Substitutions in a nanobody against a MADF domain-containing protein

The target is a MADF domain-containing protein from Obtectomera, possibly a single domain of it. Its site is mostly helical and mixes aromatic and aliphatic side chains with charged ones.

Target sequence: MDKEDSIRLIQLYGSFKMLWDSKDPDHLNKSKREDCWRKISKEMKLPIPELKKKLDSLTGSYRREKSKQRKSNITGSGKDSFI

Starting nanobody: QVKLQQSGGGLVQPGGSLRLSCAASESIYLLLAMGWYRQAPGNQRELVATINVLGNTEYADSVKGRFTISRDNAKNTVYLQMNNLEPGDTAVYYCNLKVLRSLSDYYEYWGQGTQVTVSS

Predicted complex (target, then binder):
Amino acid sequence: MDKEDSIRLIQLYGSFKMLWDSKDPDHLNKSKREDCWRKISKEMKLPIPELKKKLDSLTGSYRREKSKQRKSNITGSGKDSFI
Amino acid sequence: QVKLQQSGGGLVQPGGSLRLSCAASESIYLLLAMGWYRQAPGNQRELVATINVLGNTEYADSVKGRFTISRDNAKNTVYLQMNNLEPGDTAVYYCNLKVLRSLSDYYEYWGQGTQVTVSS
Repeated sequence: MDKEDSIRLIQLYGSFKMLWDSKDPDHLNKSKREDCWRKISKEMKLPIPELKKKLDSLTGSYRREKSKQRKSNITGSGKDSFI
Repeated sequence: QVKLQQSGGGLVQPGGSLRLSCAASESIYLLLAMGWYRQAPGNQRELVATINVLGNTEYADSVKGRFTISRDNAKNTVYLQMNNLEPGDTAVYYCNLKVLRSLSDYYEYWGQGTQVTVSS
């Protein structure tokens, strides 16, 4: 998966608010969440487990980059905020 | 690190218009959504409008048809065009970014706040 496909995956995932926003009324609806993943899988032409693994990899890389930047810049914030 | 700089608030008469801006210090690869929230004295912070990276928008019922959220990706900036302002729109307005942290979780970033006052 190249950078353009990774950006597309993030955009598609972000468009399904119920998958990432705990305040969404459908966040805990297993059937509707699976429907969202099927739509992403159809658009990306990749299996759902592979897409989840790729998102996990991308977010892990981002967290490592933020950790290095934070140490370098002497910044501090909680889990849910950055200055 | 991401910083959000807000501008565009102020004092306006009822029926007037304002445009709020919020510039992010850098482009964000894992951006999920941008949005505007507001908080009046004695109240909880409430959602005003959101826009995702595909351009889909959501609005609070109290502002539908009067407010428009938009973004300029080249400037890493989100806007809130506020028309037909009412005294009930008086609040501090905060911009917000949500950035994917892990599956089903995200980081939040908040701007410093911009006062909007609607008074004759």

All structures and binding outcomes here come from computation, not measurement. Each mutant is compared with the template, the best design so far. Numbering is sequential along each chain, not an antibody scheme, and residues are the nanobody's unless assigned to the target.

1. How does L32D/L100I, in CDR1 and CDR3, compare with the starting design? It is predicted to destabilize the complex severely. In the template, L32 lies against target W20, and L100 against target Y13 and T59. The mutant cannot be placed reliably, so its contacts are unknown. A charge in this nonpolar patch may be costly, but neither substitution is tested alone.

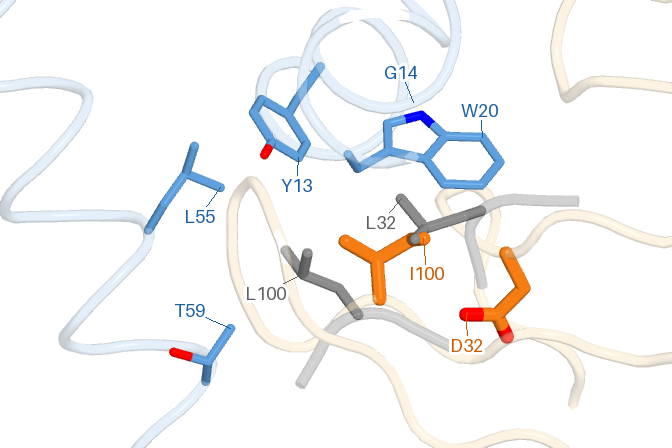
L32D/L100I overlaid on the template's pose near target Y13, W20 and T59, with old side chains gray, new ones orange and target residues blue. Each close-up shows one of several predicted models, with close polar atoms joined by dashes; only those that persist from model to model count as bonds in the text.

2. What does R101E do in CDR3? It is predicted to impair binding. The backbone of R101 hydrogen-bonds to target R63, whereas glutamate loses that bond and only grazes target T59. The side chain may influence how the loop's backbone sits.

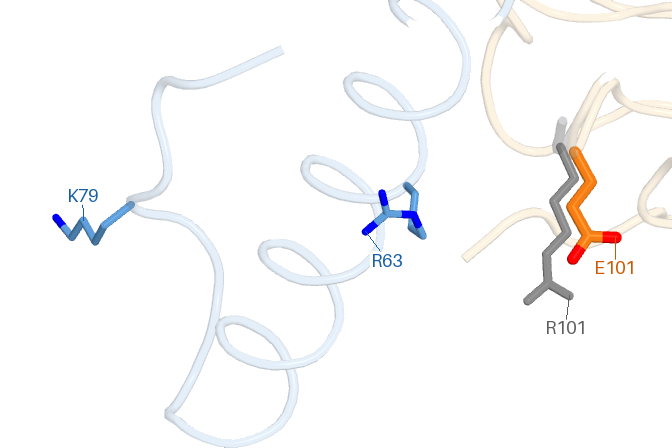
R101E with target R63 and K79.

3. What follows from N52G/Y106F, in CDR2 and CDR3? Predicted binding is essentially unchanged. Glycine gives up a faint contact with target G14 and S15. Phenylalanine rests on target W20 and D21 as tyrosine does, suggesting that the hydroxyl is dispensable.

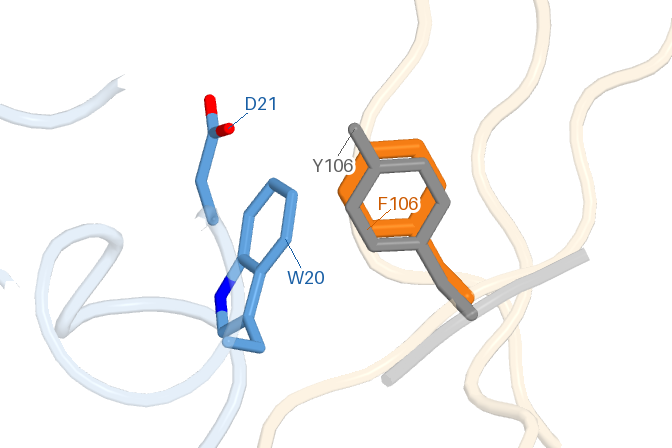
Y106F with target W20 and D21.

4. How does the CDR3 pair K98M/E108H fare? It underperforms badly in silico. K98 lies against target W20, a contact methionine fails to keep, while neither residue at 108 touches the target consistently. Lysine may suit the electron-rich indole ring, though the pair's effects cannot be separated.

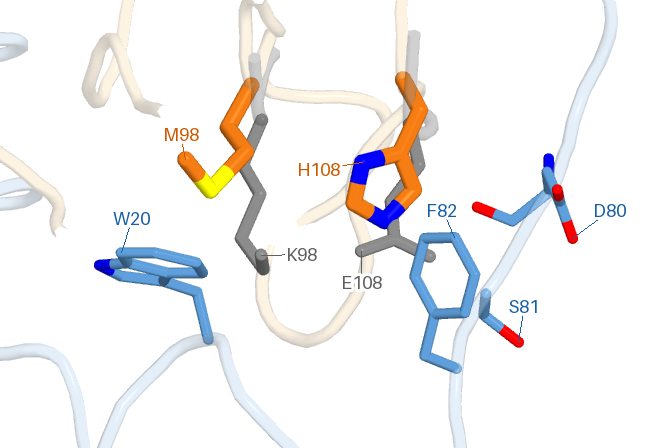
K98M/E108H with target W20, D80, S81 and F82.

5. What is the effect of L103T/Y106R in CDR3? The pair is predicted to impair binding sharply, and no dependable pose emerges. L103 nestles among target Y13, W37, K52 and L55, and Y106 covers target W20 and D21. Polar replacements plausibly suit these largely nonpolar contacts poorly.

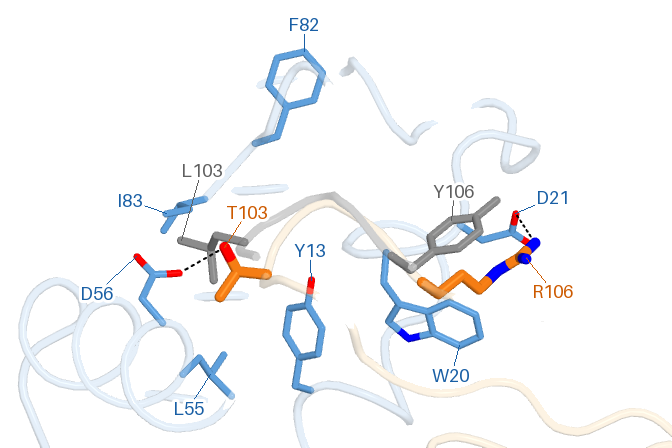
L103T/Y106R with target Y13, W20, D21 and L55.

6. What happens with L103A alone? It is predicted to destabilize the complex. Alanine merely brushes target Y13 and D56, losing leucine's contacts with target W37, K52 and L55. L100 picks up target L55, while Y29 loses target I10. The pocket appears to need a larger hydrophobic side chain.

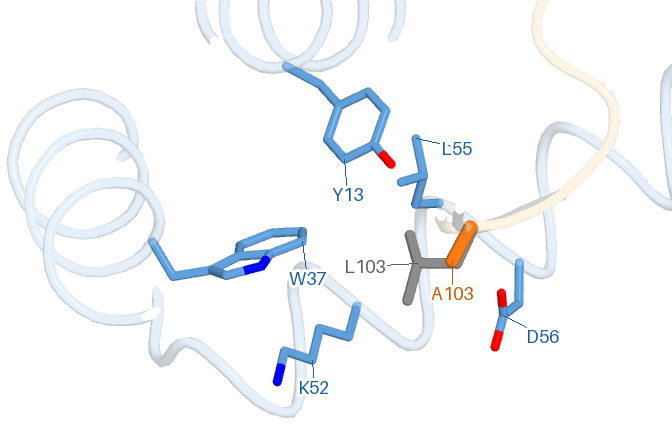
L103A with target Y13, W37, K52 and L55.

7. Where does D105Y, in CDR3, leave the design? It performs much like the template in silico. Aspartate only skims target W20 and tyrosine finds no lasting partner, although L32 gains contact with target Y13. Position 105 seems peripheral.

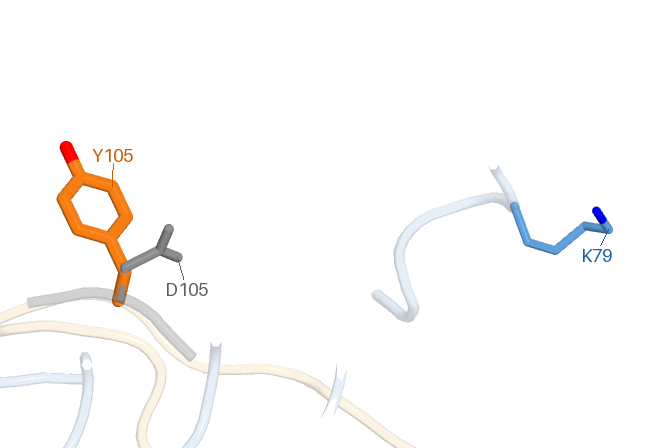
D105Y with target K79.

8. How does E26D/R101A, in CDR1 and CDR3, perform? The mutant underperforms in silico. Position 26 has no stable target contact with either acid. A101, like E101, loses the backbone bond to target R63 and just reaches target T59, making it the likelier cause.

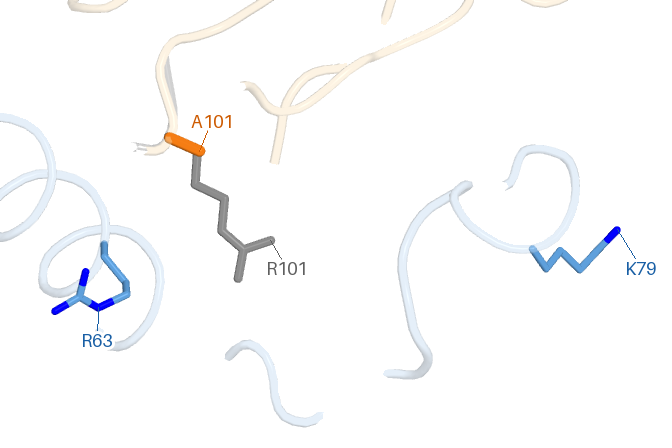
R101A with target R63 and K79.

9. What comes of combining R101E/L103P? The pair is predicted to destabilize the complex greatly, leaving no trustworthy pose. R101E alone costs less, so proline appears to add to the damage. It may bend CDR3 and poorly fill leucine's place beside target W37 and L55.

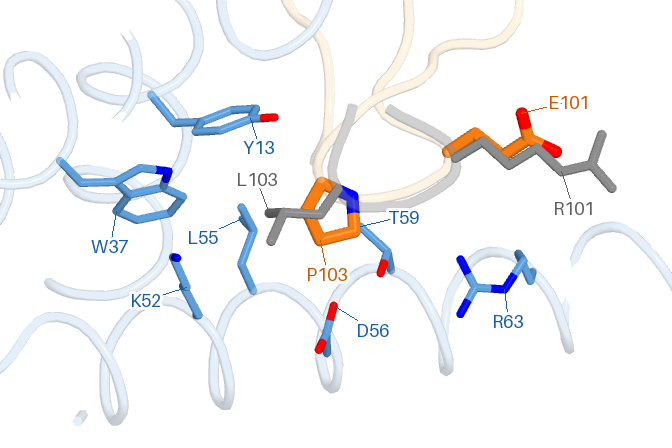
R101E/L103P with target Y13, W37, L55 and R63.

10. What does D105N do? Predicted binding holds steady. Asparagine skims target W20 just as aspartate does, so the negative charge seems unnecessary here.

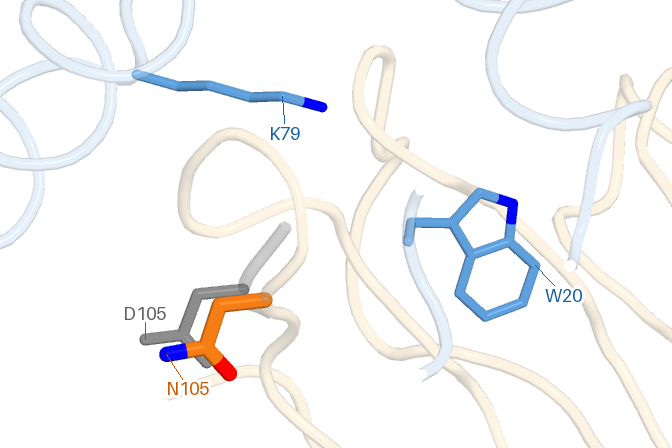
D105N with target W20 and K79.

11. How does L30I/Y109W, in CDR1 and CDR3, compare? It is about level with the template in silico. Isoleucine keeps target L58 and Y62 but loses target I10 and T59, and position 109 stays marginal. Y29 loses target L58, and V99 and Y107 lose target Y62. New contacts may compensate: L32 meets target Y13, and Y107 hydrogen-bonds to target R63.

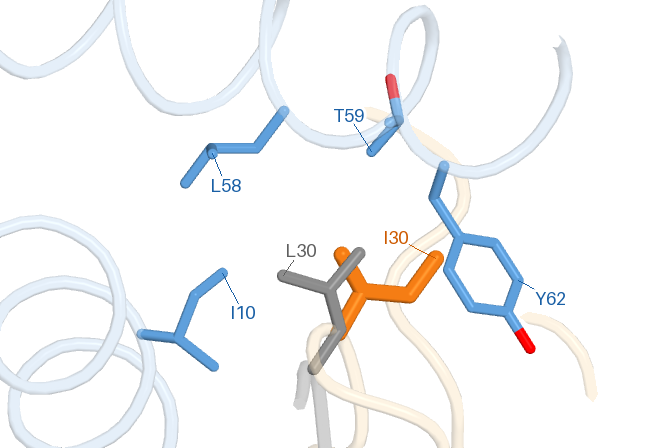
L30I with target I10, L58, T59 and Y62.

12. What results from I28L/L30V in CDR1? The pair is predicted to impair binding. Valine retains only target Y62, giving up target I10, L58 and T59, and Y29 also loses target I10. The gains, including L28 against target Y62 and a hydrogen bond from Y29 to that residue's backbone, apparently fall short. Valine may be too small here.

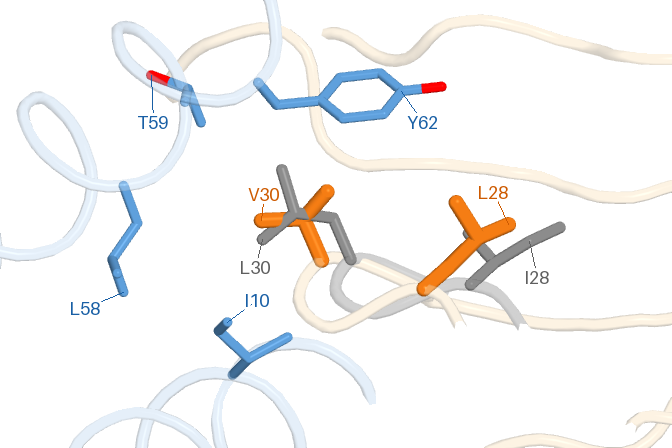
I28L/L30V with target I10, L58, T59 and Y62.

13. How does Y29F/S102R, in CDR1 and CDR3, fare? It is predicted to improve binding and becomes the template. F29 keeps target I7 and L58, a nonpolar surface suited to its ring, and trades target I10 for S6. Where serine grazes target T59 and R63, arginine lies against target R63 despite their like charges. Either substitution could be responsible.

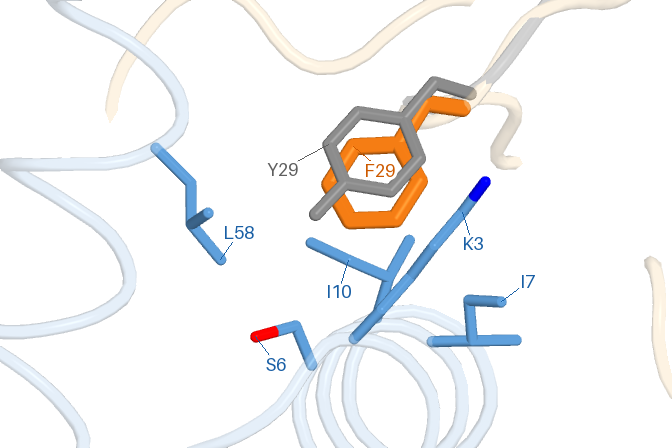
Y29F with target S6, I7, I10 and L58.

14. What does L30K/Y107D, in CDR1 and CDR3, do? It is predicted to destabilize the complex. Lysine makes only glancing contact with leucine's former partners, target I10, L58 and T59, and aspartate abandons target Y62 and K66. V99 also loses target Y62, and the backbone bonds from Q1 to target Q69 and R101 to target R63 disappear. These charged residues seem unable to replace the packing.

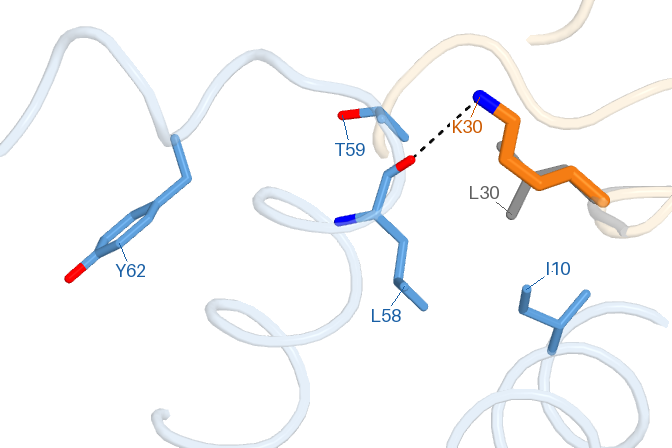
L30K with target I10, L58, T59 and Y62.

15. What is the result of L103I/S104G in CDR3? It outperforms the template in silico and is carried forward. Isoleucine holds target W37, K52 and L55 but not Y13. Glycine keeps a backbone bond to target Y13 while shedding serine's bonds to target L19 and R33, and L30 loses target L58. These losses do not explain the gain; glycine may let the loop settle more easily.

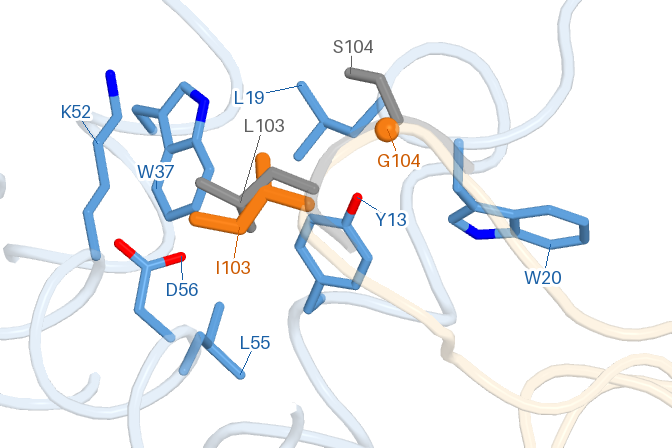
L103I/S104G with target Y13, L19, W37, K52 and L55.

16. How does the CDR3 pair R101F/Y107E perform? Predicted binding hardly moves, so the template stays. F101 preserves arginine's packing and backbone bond with target R63, suggesting that bulk matters more than positive charge. E107 replaces ring packing on target Y62 with a hydrogen bond and forms a salt bridge to target K66, perhaps through reach that aspartate lacks. Elsewhere, L30 regains target L58, while I103 loses target W37 and A33 loses target W20.

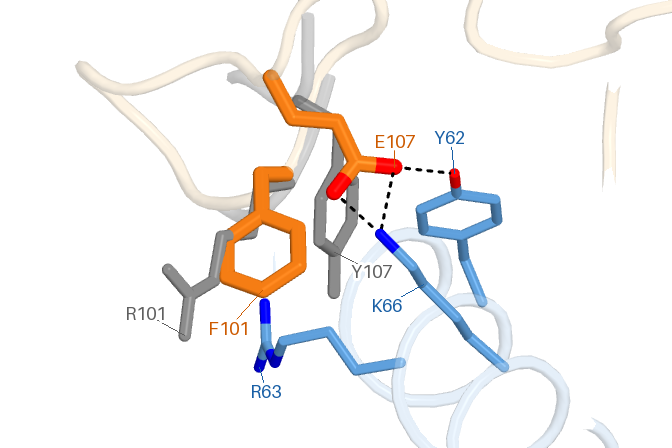
R101F/Y107E with target Y62, R63 and K66.

17. What does V53G do in CDR2? It is predicted to stabilize the complex and becomes the template. Valine's packing against target Q11 gives way to a backbone hydrogen bond with it, perhaps because glycine allows a closer approach. The gain comes although F29 loses target S6 and A33 loses target W20.

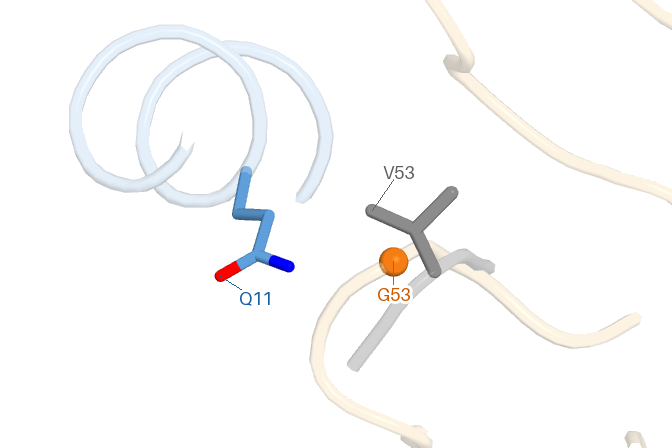
V53G with target Q11.

The best design overall carries Y29F/V53G/S102R/L103I/S104G. It far outperforms the starting nanobody in silico, and its interface is predicted with confidence.

Final nanobody: QVKLQQSGGGLVQPGGSLRLSCAASESIFLLLAMGWYRQAPGNQRELVATINGLGNTEYADSVKGRFTISRDNAKNTVYLQMNNLEPGDTAVYYCNLKVLRRIGDYYEYWGQGTQVTVSS

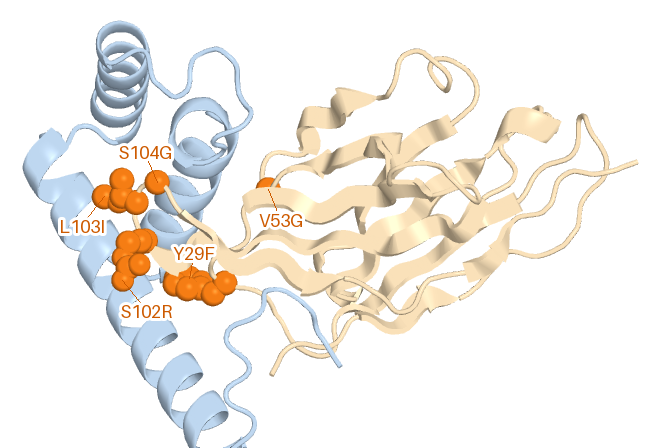
The final complex, with the target pale blue, the nanobody pale orange and side chains that differ from the start as orange spheres.

The predictions favor a largely hydrophobic interface. Position 103 suits leucine or isoleucine against target W37, K52 and L55. CDR1 suits an aromatic ring at 29 and leucine or isoleucine at 30, covering the surface from target I7 and I10 to Y62. Around target Y13 and W20, the predictions favor keeping L32, K98, L100 and an aromatic residue at 106, although these are tested only in pairs.

At the polar edges, the favored residues are glycine at 53, bonding to target Q11, and a bulky residue at 101 beside target R63. R102 and G104 belong to improved mutants but are never isolated. Position 107 accepts tyrosine or, alongside F101, glutamate near target K66, and position 105 is tolerant. The predictions disfavor small or polar residues and proline at 103, alanine or glutamate at 101, valine at 30, and charges at 30, 32 or 106, with the caution that only L103A and R101E among these are tested singly.